User: The target is a DUF98 domain-containing protein from Streptomyces: MENSAPGIHRTSRGTFMELPPQTRMLLESEGSTTILLESLIACRLTVRVDSQLPVDAGSLDRRIRDELGLSPHAKPVLRSSALLTPAGEVVSSNRVVFDGAAVPWLADTQDSTPLGRELRARNSMQHRVILDNGLASWPPGGAGTPCAFKEYIINCSDGSRIHLHETFSPYFVPVPGR
The starting minibinder is: SEEVVRRFVRQRKFNAPVLGAEISDEELERRVRAMLARKAAAGEEADPDNPKYGEEGIKALLEYNASQ

Backbone model:
């Protein structure tokens, strides 16, 4: 039993316990999902950035602003991305919100290195706090197939915070009914 | 193509909740098709893998919210 500092509501326990063991481990982990996914599927992953735009903090949903502790004057960056196999298969679709002034290296990144690998390369100590996990639709934004998702905050040792929403392809991260 | 339409609609739907945008699938599709038609008339081919167009989609959601 971990002594995590909760405050995060999880998906229904009954639904969660029906998930395959590897999926439960992924969703419960406070470690790098990129590294876990690479272990699960036995290949190196790269990131494709689908959009990245600074937005006014006031235009974000209030829950996200509050979780990031954004000042009213902040201009957080909204980023959407995918993790890809070498064959170009989408393993996950991800949405990242962060204050570009606090995490400038993330806003300026043009290479295909996934976030978790980049954080490790910078020797940053991180504490991930899971906000939510469970089932969603694949691909995101549609009435698709059931898939797993995970929403969390990365707290970096410099005080910066990164909000992530990760949706995992059911072809790589299994869920019941498929 | 229909696949390009679907991809742009899905991208916008993925970002809509974080921006508090309440827009129907039908309205998103209509706006995406109109956007693609305007770009085609201007000789521009929109590529869902190019971040330029994903960023335009975020701006379109912000404009939609402002009009509500």
């Amino acid at each position: 039993m971990e002594n995590s500092a909760p405050g995060i509501h999880r998906t229904s326990r009954g639904t969660f316990m029906e998930l395959p063991p590897q999926t439960r481990m992924l969703l419960e982990s406070e470690g790098s999902t990129t590294i876990l996914l690479e272990s699960l599927i036995a290949c190196r992953l790269t990131v494709r950035v689908d959009s990245q735009l600074p937005v006014d903090a006031g235009s974000l949903d209030r829950r996200i602003r509050d979780e990031l502790g954004l000042s009213p004057h902040a201009k957080p960056v909204l980023r959407s991305s995918a993790l890809l196999t070498p064959a170009g298969e989408v393993v996950s679709s991800n949405r990242v919100v962060f204050d570009g002034a606090a995490v400038p290296w993330l806003a300026d990144t043009q290479d295909s290195t996934p976030l978790g690998r980049e954080l490790r390369a910078r020797n940053s100590m991180q504490h991930r706090v899971i906000l939510d996990n469970g089932l969603a639709s694949w691909p995101p934004g549609g009435a698709g197939t059931p898939c797993a998702f995970k929403e969390y905050i990365i707290n970096c040792s410099d005080g910066s915070r990164i909000h992530l929403h990760e949706t995992f392809s059911p072809y790589f991260v299994p869920v019941p009914g498929r | 193509s229909e696949e390009v339409v679907r991809r742009f609609v899905r991208q916008r739907k993925f970002n809509a909740p974080v921006l508090g945008a309440e827009i129907s699938d039908e309205e998103l599709e209509r706006r995406v098709r109109a956007m693609l038609a305007r770009k085609a008339a201007a000789g521009e081919e929109a590529d869902p893998d190019n971040p330029k167009y994903g960023e335009e989609g975020i701006k379109a959601l912000l404009e939609y919210n402002a009009s509500q």
None of these binders has been made or tested; all structures and binding effects are predictions.

The binder's Lys59, in helix 3, rests against the target's Leu53. Does mutating Lys59 to Gln compromise binding?

Model: No, it's a predicted improvement. Gln59 only grazes Leu53, so the contacts don't explain the gain. The mutation joins the baseline, the best design so far.

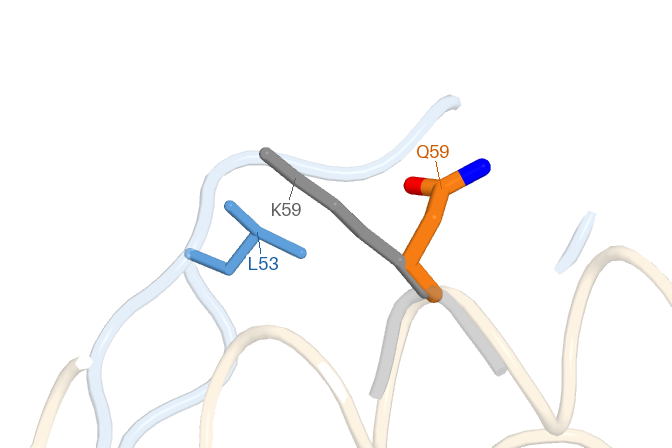
Lys59 to Gln beside the target's Leu53, with the old side chain gray, the new one orange and target residues blue. The close-ups each come from a single predicted structure, whose polar contacts are dashed; the text goes by what most predictions agree on, which may be fewer bonds.

User: The binder's Leu19, in helix 1, lies against the target's Leu78. Is binding tighter, looser or the same with Leu19 to Arg?

Model: Much looser in the prediction, which finds no reliable bound arrangement. A charged side chain is probably a poor partner for the nonpolar Leu78. Leu19 stays.

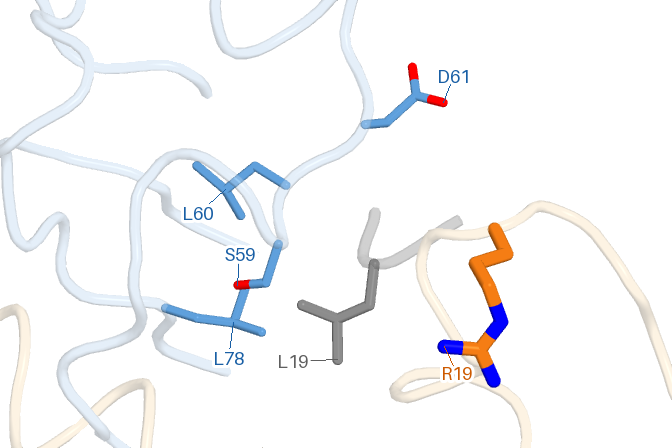
Leu19 to Arg, overlaid on the baseline pose, near the target's Ser59, Leu60, Asp61 and Leu78.

User: The binder's Asn15 contacts the target's Leu78 and hydrogen-bonds to its Ser80. Is Asn15 to Val likely to gain or lose affinity?

Model: Likely to gain a great deal. Val15 only brushes the target's Leu78, Ser80 and Arg95, but the binder's Phe14 now meets Ser80, and its Val18 trades the target's Ile64 for Val97. A compact nonpolar residue may suit this patch better than an amide that must shed water. Val15 is kept.

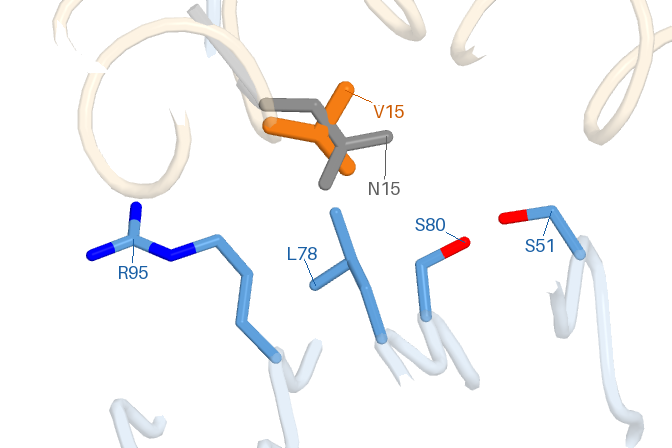
Asn15 to Val among the target's Ser51, Leu78, Ser80 and Arg95.

User: Starting from those light contacts, in which direction does Val15 to Gln push binding?

Model: Sharply downward, as modelled. Gln15 hydrogen-bonds to the target's Ser51 and Ser80, while the binder's Phe14 loses Ser80 and its Val18 regains Ile64. The new bonds probably don't repay the cost of burying a longer polar group. Val15 remains.

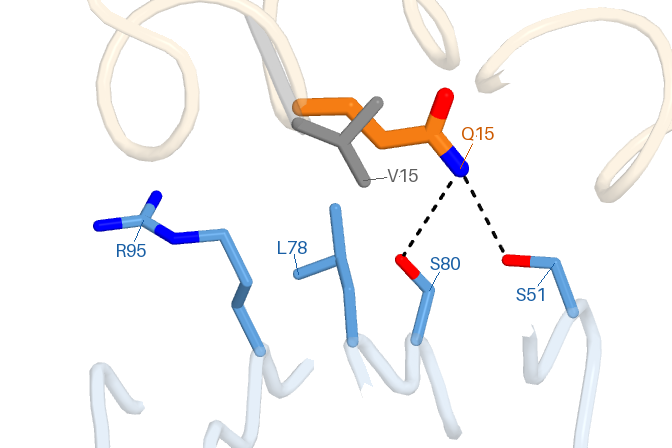
Val15 to Gln among the target's Ser51, Leu78, Ser80 and Arg95.

User: The binder's Arg6 has no lasting target contact, and Val15 has those same light ones. Does Arg6 to Glu with Val15 to Asn compromise binding?

Model: Yes, predicted binding weakens. Asn15 recovers its Leu78 contact and Ser80 bond, and the binder's Arg10 bonds to the backbone of the target's Pro139, but Phe14 and Val18 lose the target's Ser80 and Val97, respectively. Earlier rounds make Asn15 the suspect, though this one can't separate the mutations. Neither is kept.

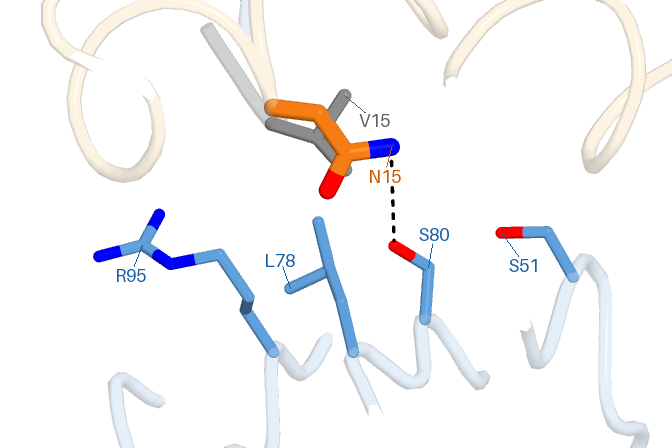
Val15 to Asn among the target's Ser51, Leu78, Ser80 and Arg95.

User: The binder's Gln11 makes no consistent contact with the target. What is the verdict on Gln11 to Asn: tighter, looser or the same?

Model: Far looser, by prediction, with no dependable placement of the binder. The contacts don't explain it, but asparagine favors helices less than glutamine and may unsettle helix 1. Gln11 stays.

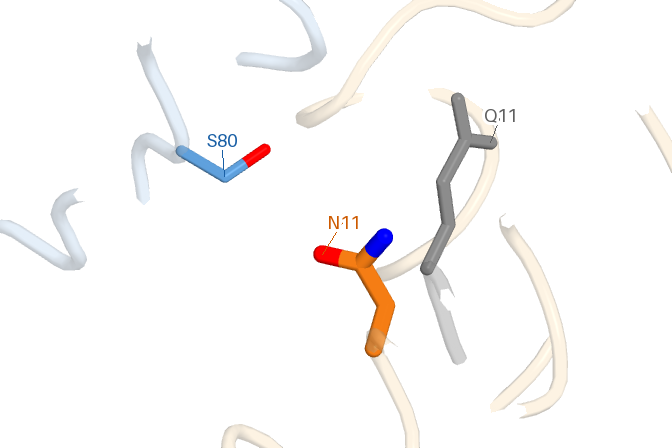
Gln11 to Asn, overlaid on the baseline pose, near the target's Ser80.

User: The binder's Gly20, in the loop after helix 1, grazes the target's Asp61. Would Gly20 to Pro gain or lose affinity?

Model: It is likely to lose a lot, and no convincing complex emerges. Proline's ring restricts the backbone and may prevent the turn this loop needs. The baseline is unchanged.

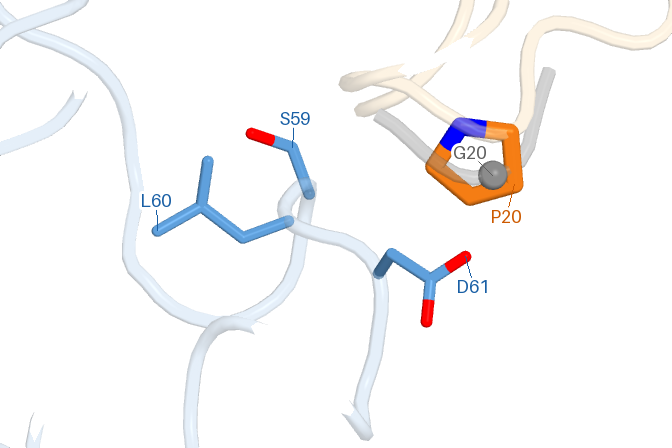
Gly20 to Pro near the target's Ser59, Leu60 and Asp61.

User: The binder's Val18 shares a backbone hydrogen bond with the target's Asp61 and nestles against its Leu78, Arg95 and Val97. The binder's Pro51 skims the target's Val49, Asp50 and Ser51. Which way does Val18 to Thr with Pro51 to Asp push binding?

Model: Steeply downward in the prediction, leaving the binder's position uncertain. Threonine may bring a hydroxyl into a largely nonpolar patch, and aspartate may repel Asp50. Either could be responsible, and both are dropped.

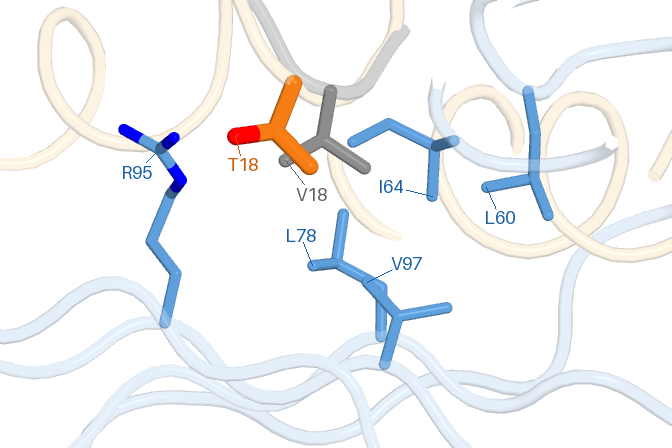
Val18 to Thr, overlaid on the baseline pose, among the target's Leu60, Ile64, Leu78, Arg95 and Val97.

User: The binder's Leu62, in helix 3, lightly touches the target's Val55 and Ser59. Does Leu62 to Lys compromise binding?

Model: Yes, the predicted loss is large. The binder shifts, bringing Lys62 and Leu19 against the target's Ser59 and Val18 against its Ile64. Meanwhile Arg10 leaves the target's Pro139 and Gly141, and Phe14 leaves its Ser93. Those losses seem to outweigh the gains. Leu62 stays.

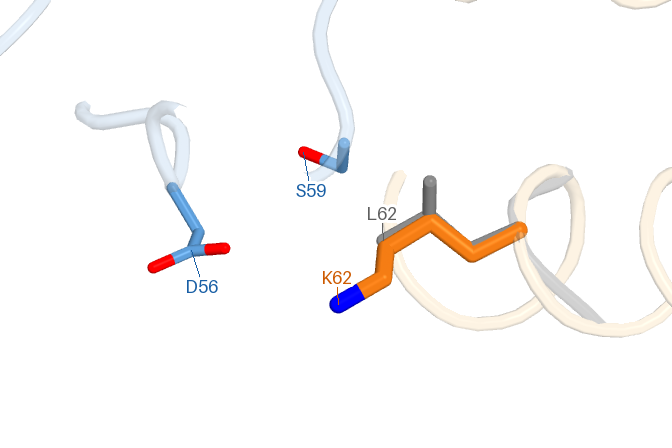
Leu62 to Lys, with the baseline binder overlaid on the new pose, near the target's Asp56 and Ser59.

User: The binder's Arg6 still lacks a steady partner, and its Gly20 just reaches the target's Asp61. Is Arg6 to Glu with Gly20 to Asn tighter, looser or the same?

Model: Tighter, as computed. Glu6 finds no steady partner either, while Asn20 settles against Asp61. The binder's Arg10 bonds to the target's backbone at Pro139 and Ala143, Val18 gains the target's Ile64, and Phe14 loses its Ser80 contact. Unlike proline, asparagine readily adopts glycine-like turns, which may help here, but neither mutation can be credited alone. Both enter the baseline.

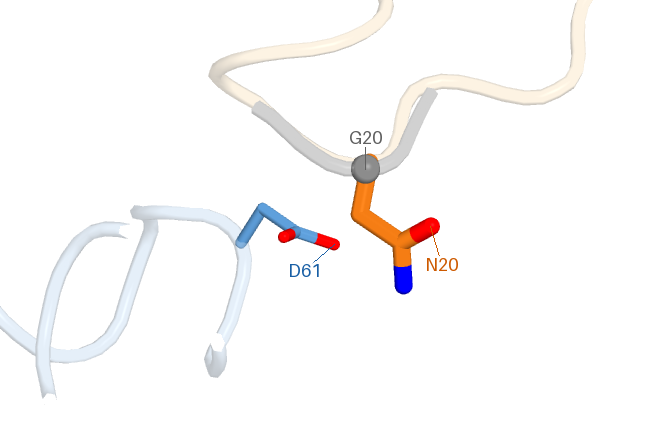
Gly20 to Asn beside the target's Asp61.

User: The binder's Gln11 now brushes the target's Asp50. Its Phe14 lies against the target's Ser93, Asn94, Arg95 and Pro140, with a backbone hydrogen bond to Arg95. Should Gln11 to Asn with Phe14 to Leu gain or lose affinity?

Model: It is expected to lose heavily, with no trustworthy bound structure. Leucine may cover less surface than the aromatic ring, but Gln11 to Asn is very damaging alone in an earlier round, so leucine's share is unknown. Neither carries forward.

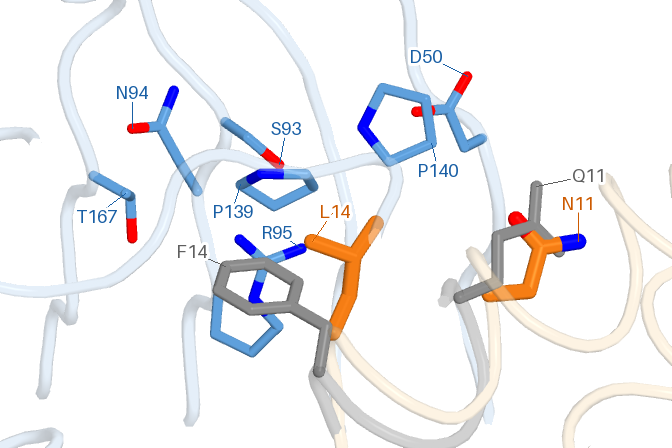
Phe14 to Leu and Gln11 to Asn near the target's Asp50, Ser93, Asn94, Arg95 and Pro140.

User: The binder's Pro51, in helix 3, still skims the target's Val49, Asp50 and Ser51. Where does Pro51 to Asp alone push binding?

Model: Far downward, by prediction, with no settled docking position. Repulsion from Asp50 or the loss of proline's rigidity could explain it. This also means the earlier paired loss can't be pinned on Val18 to Thr. Pro51 stays.

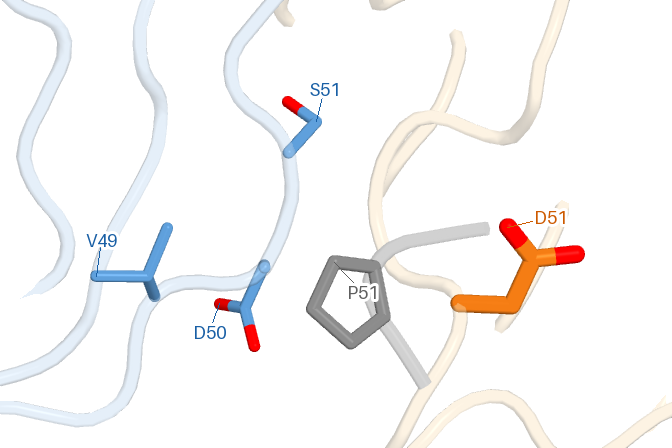
Pro51 to Asp, overlaid on the baseline pose, near the target's Val49, Asp50 and Ser51.

User: The binder's Ile58 sits against the target's Leu53 and Leu78. Does Ile58 to Phe compromise binding?

Model: Yes, severely, as modelled. Phe58 keeps both leucines and adds the target's Ser51 and Gln52, while Pro51 presses closer to its Asp50. However, the binder's Asp49 eases away from the target's Arg48 and Asp50, and its Glu55 loses a hydrogen bond to the Gln52 backbone. The bulkier ring probably disturbs how helix 3 sits. Ile58 remains.

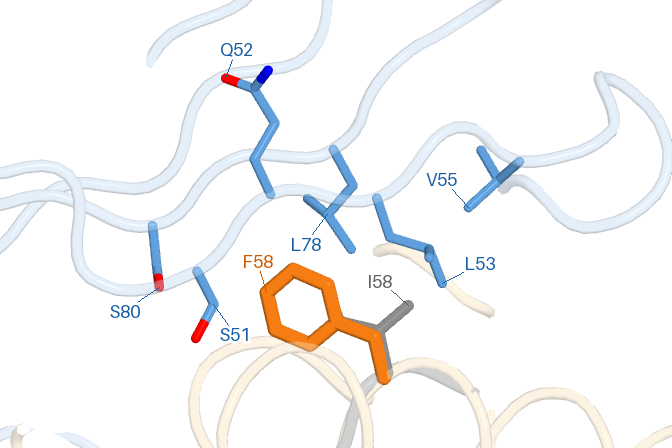
Ile58 to Phe among the target's Ser51, Gln52, Leu53 and Leu78.

User: The binder's Leu19 rests on the target's Leu78, and Pro51 grazes the target's Val49, Asp50 and Ser51. What is the verdict on Leu19 to Asn with Pro51 to Arg?

Model: Much looser predicted binding, with no credible complex. Each position also fares badly when changed alone to another residue, so lost nonpolar contact, lost rigidity or both may be responsible. The baseline holds.

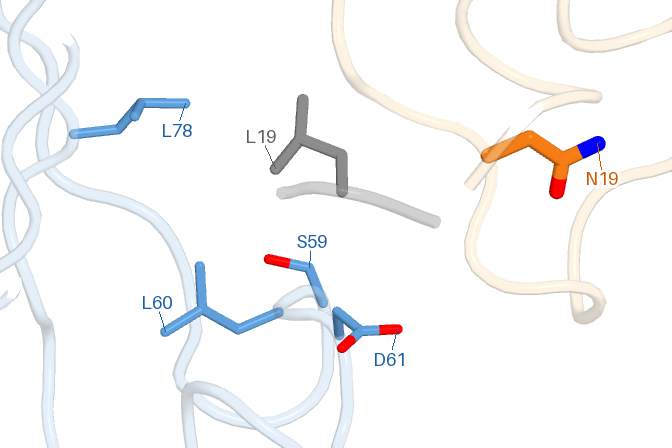
Leu19 to Asn, overlaid on the baseline pose, near the target's Ser59, Leu60, Asp61 and Leu78.

User: The binder's Arg7 lies close to another positive charge, the target's Arg48. Is Arg7 to Asp likely to gain or lose affinity?

Model: Likely to lose a great deal. Asp7 forms no lasting contact, the binder's Arg10 loses its bonds to the target's Pro139 and Ala143, and its Asp49 no longer rests against Arg48. Aspartate is a poor helix former and may disturb helix 1, outweighing any relief from repulsion. Arg7 stays.

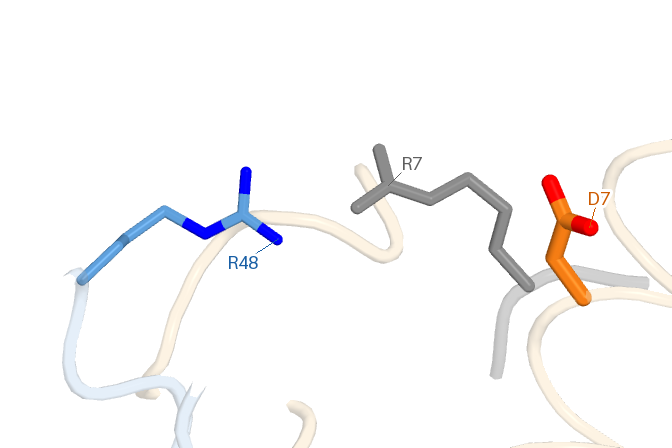
Arg7 to Asp near the target's Arg48.

User: Which design comes out best, and what does this target want from a binder?

Model: The best carries Arg6 to Glu, Asn15 to Val, Gly20 to Asn and Lys59 to Gln, and is predicted to bind far better than the start: SEEVVERFVRQRKFVAPVLNAEISDEELERRVRAMLARKAAAGEEADPDNPKYGEEGIQALLEYNASQ

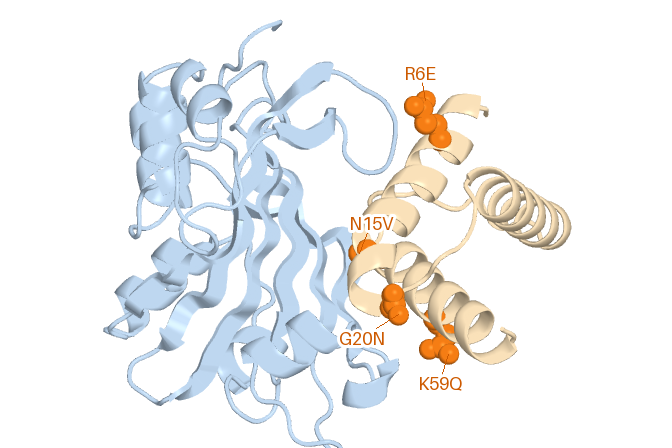
The final complex, with the target pale blue, the binder pale orange and side chains that differ from the start as orange spheres.

The predictions favor a nonpolar core on the binder: Val18, Leu19 and Ile58 around the target's Leu78, a compact valine at 15 against its Arg95, and the Phe14 ring across its Ser93, Asn94, Arg95 and Pro140. Around this core, the binder's Arg10 and Glu55 hydrogen-bond to the target's backbone, and its Asp49 forms a salt bridge with the target's Arg48. At binder position 20, a turn-friendly residue such as asparagine appears suitable.

They also favor keeping the binder's Arg7, Gln11, Pro51 and Leu62, despite their sparse contacts. They disfavor amides at 15, arginine at 19, proline at 20 and a bulky ring at 58, even where the mutation adds contacts of its own.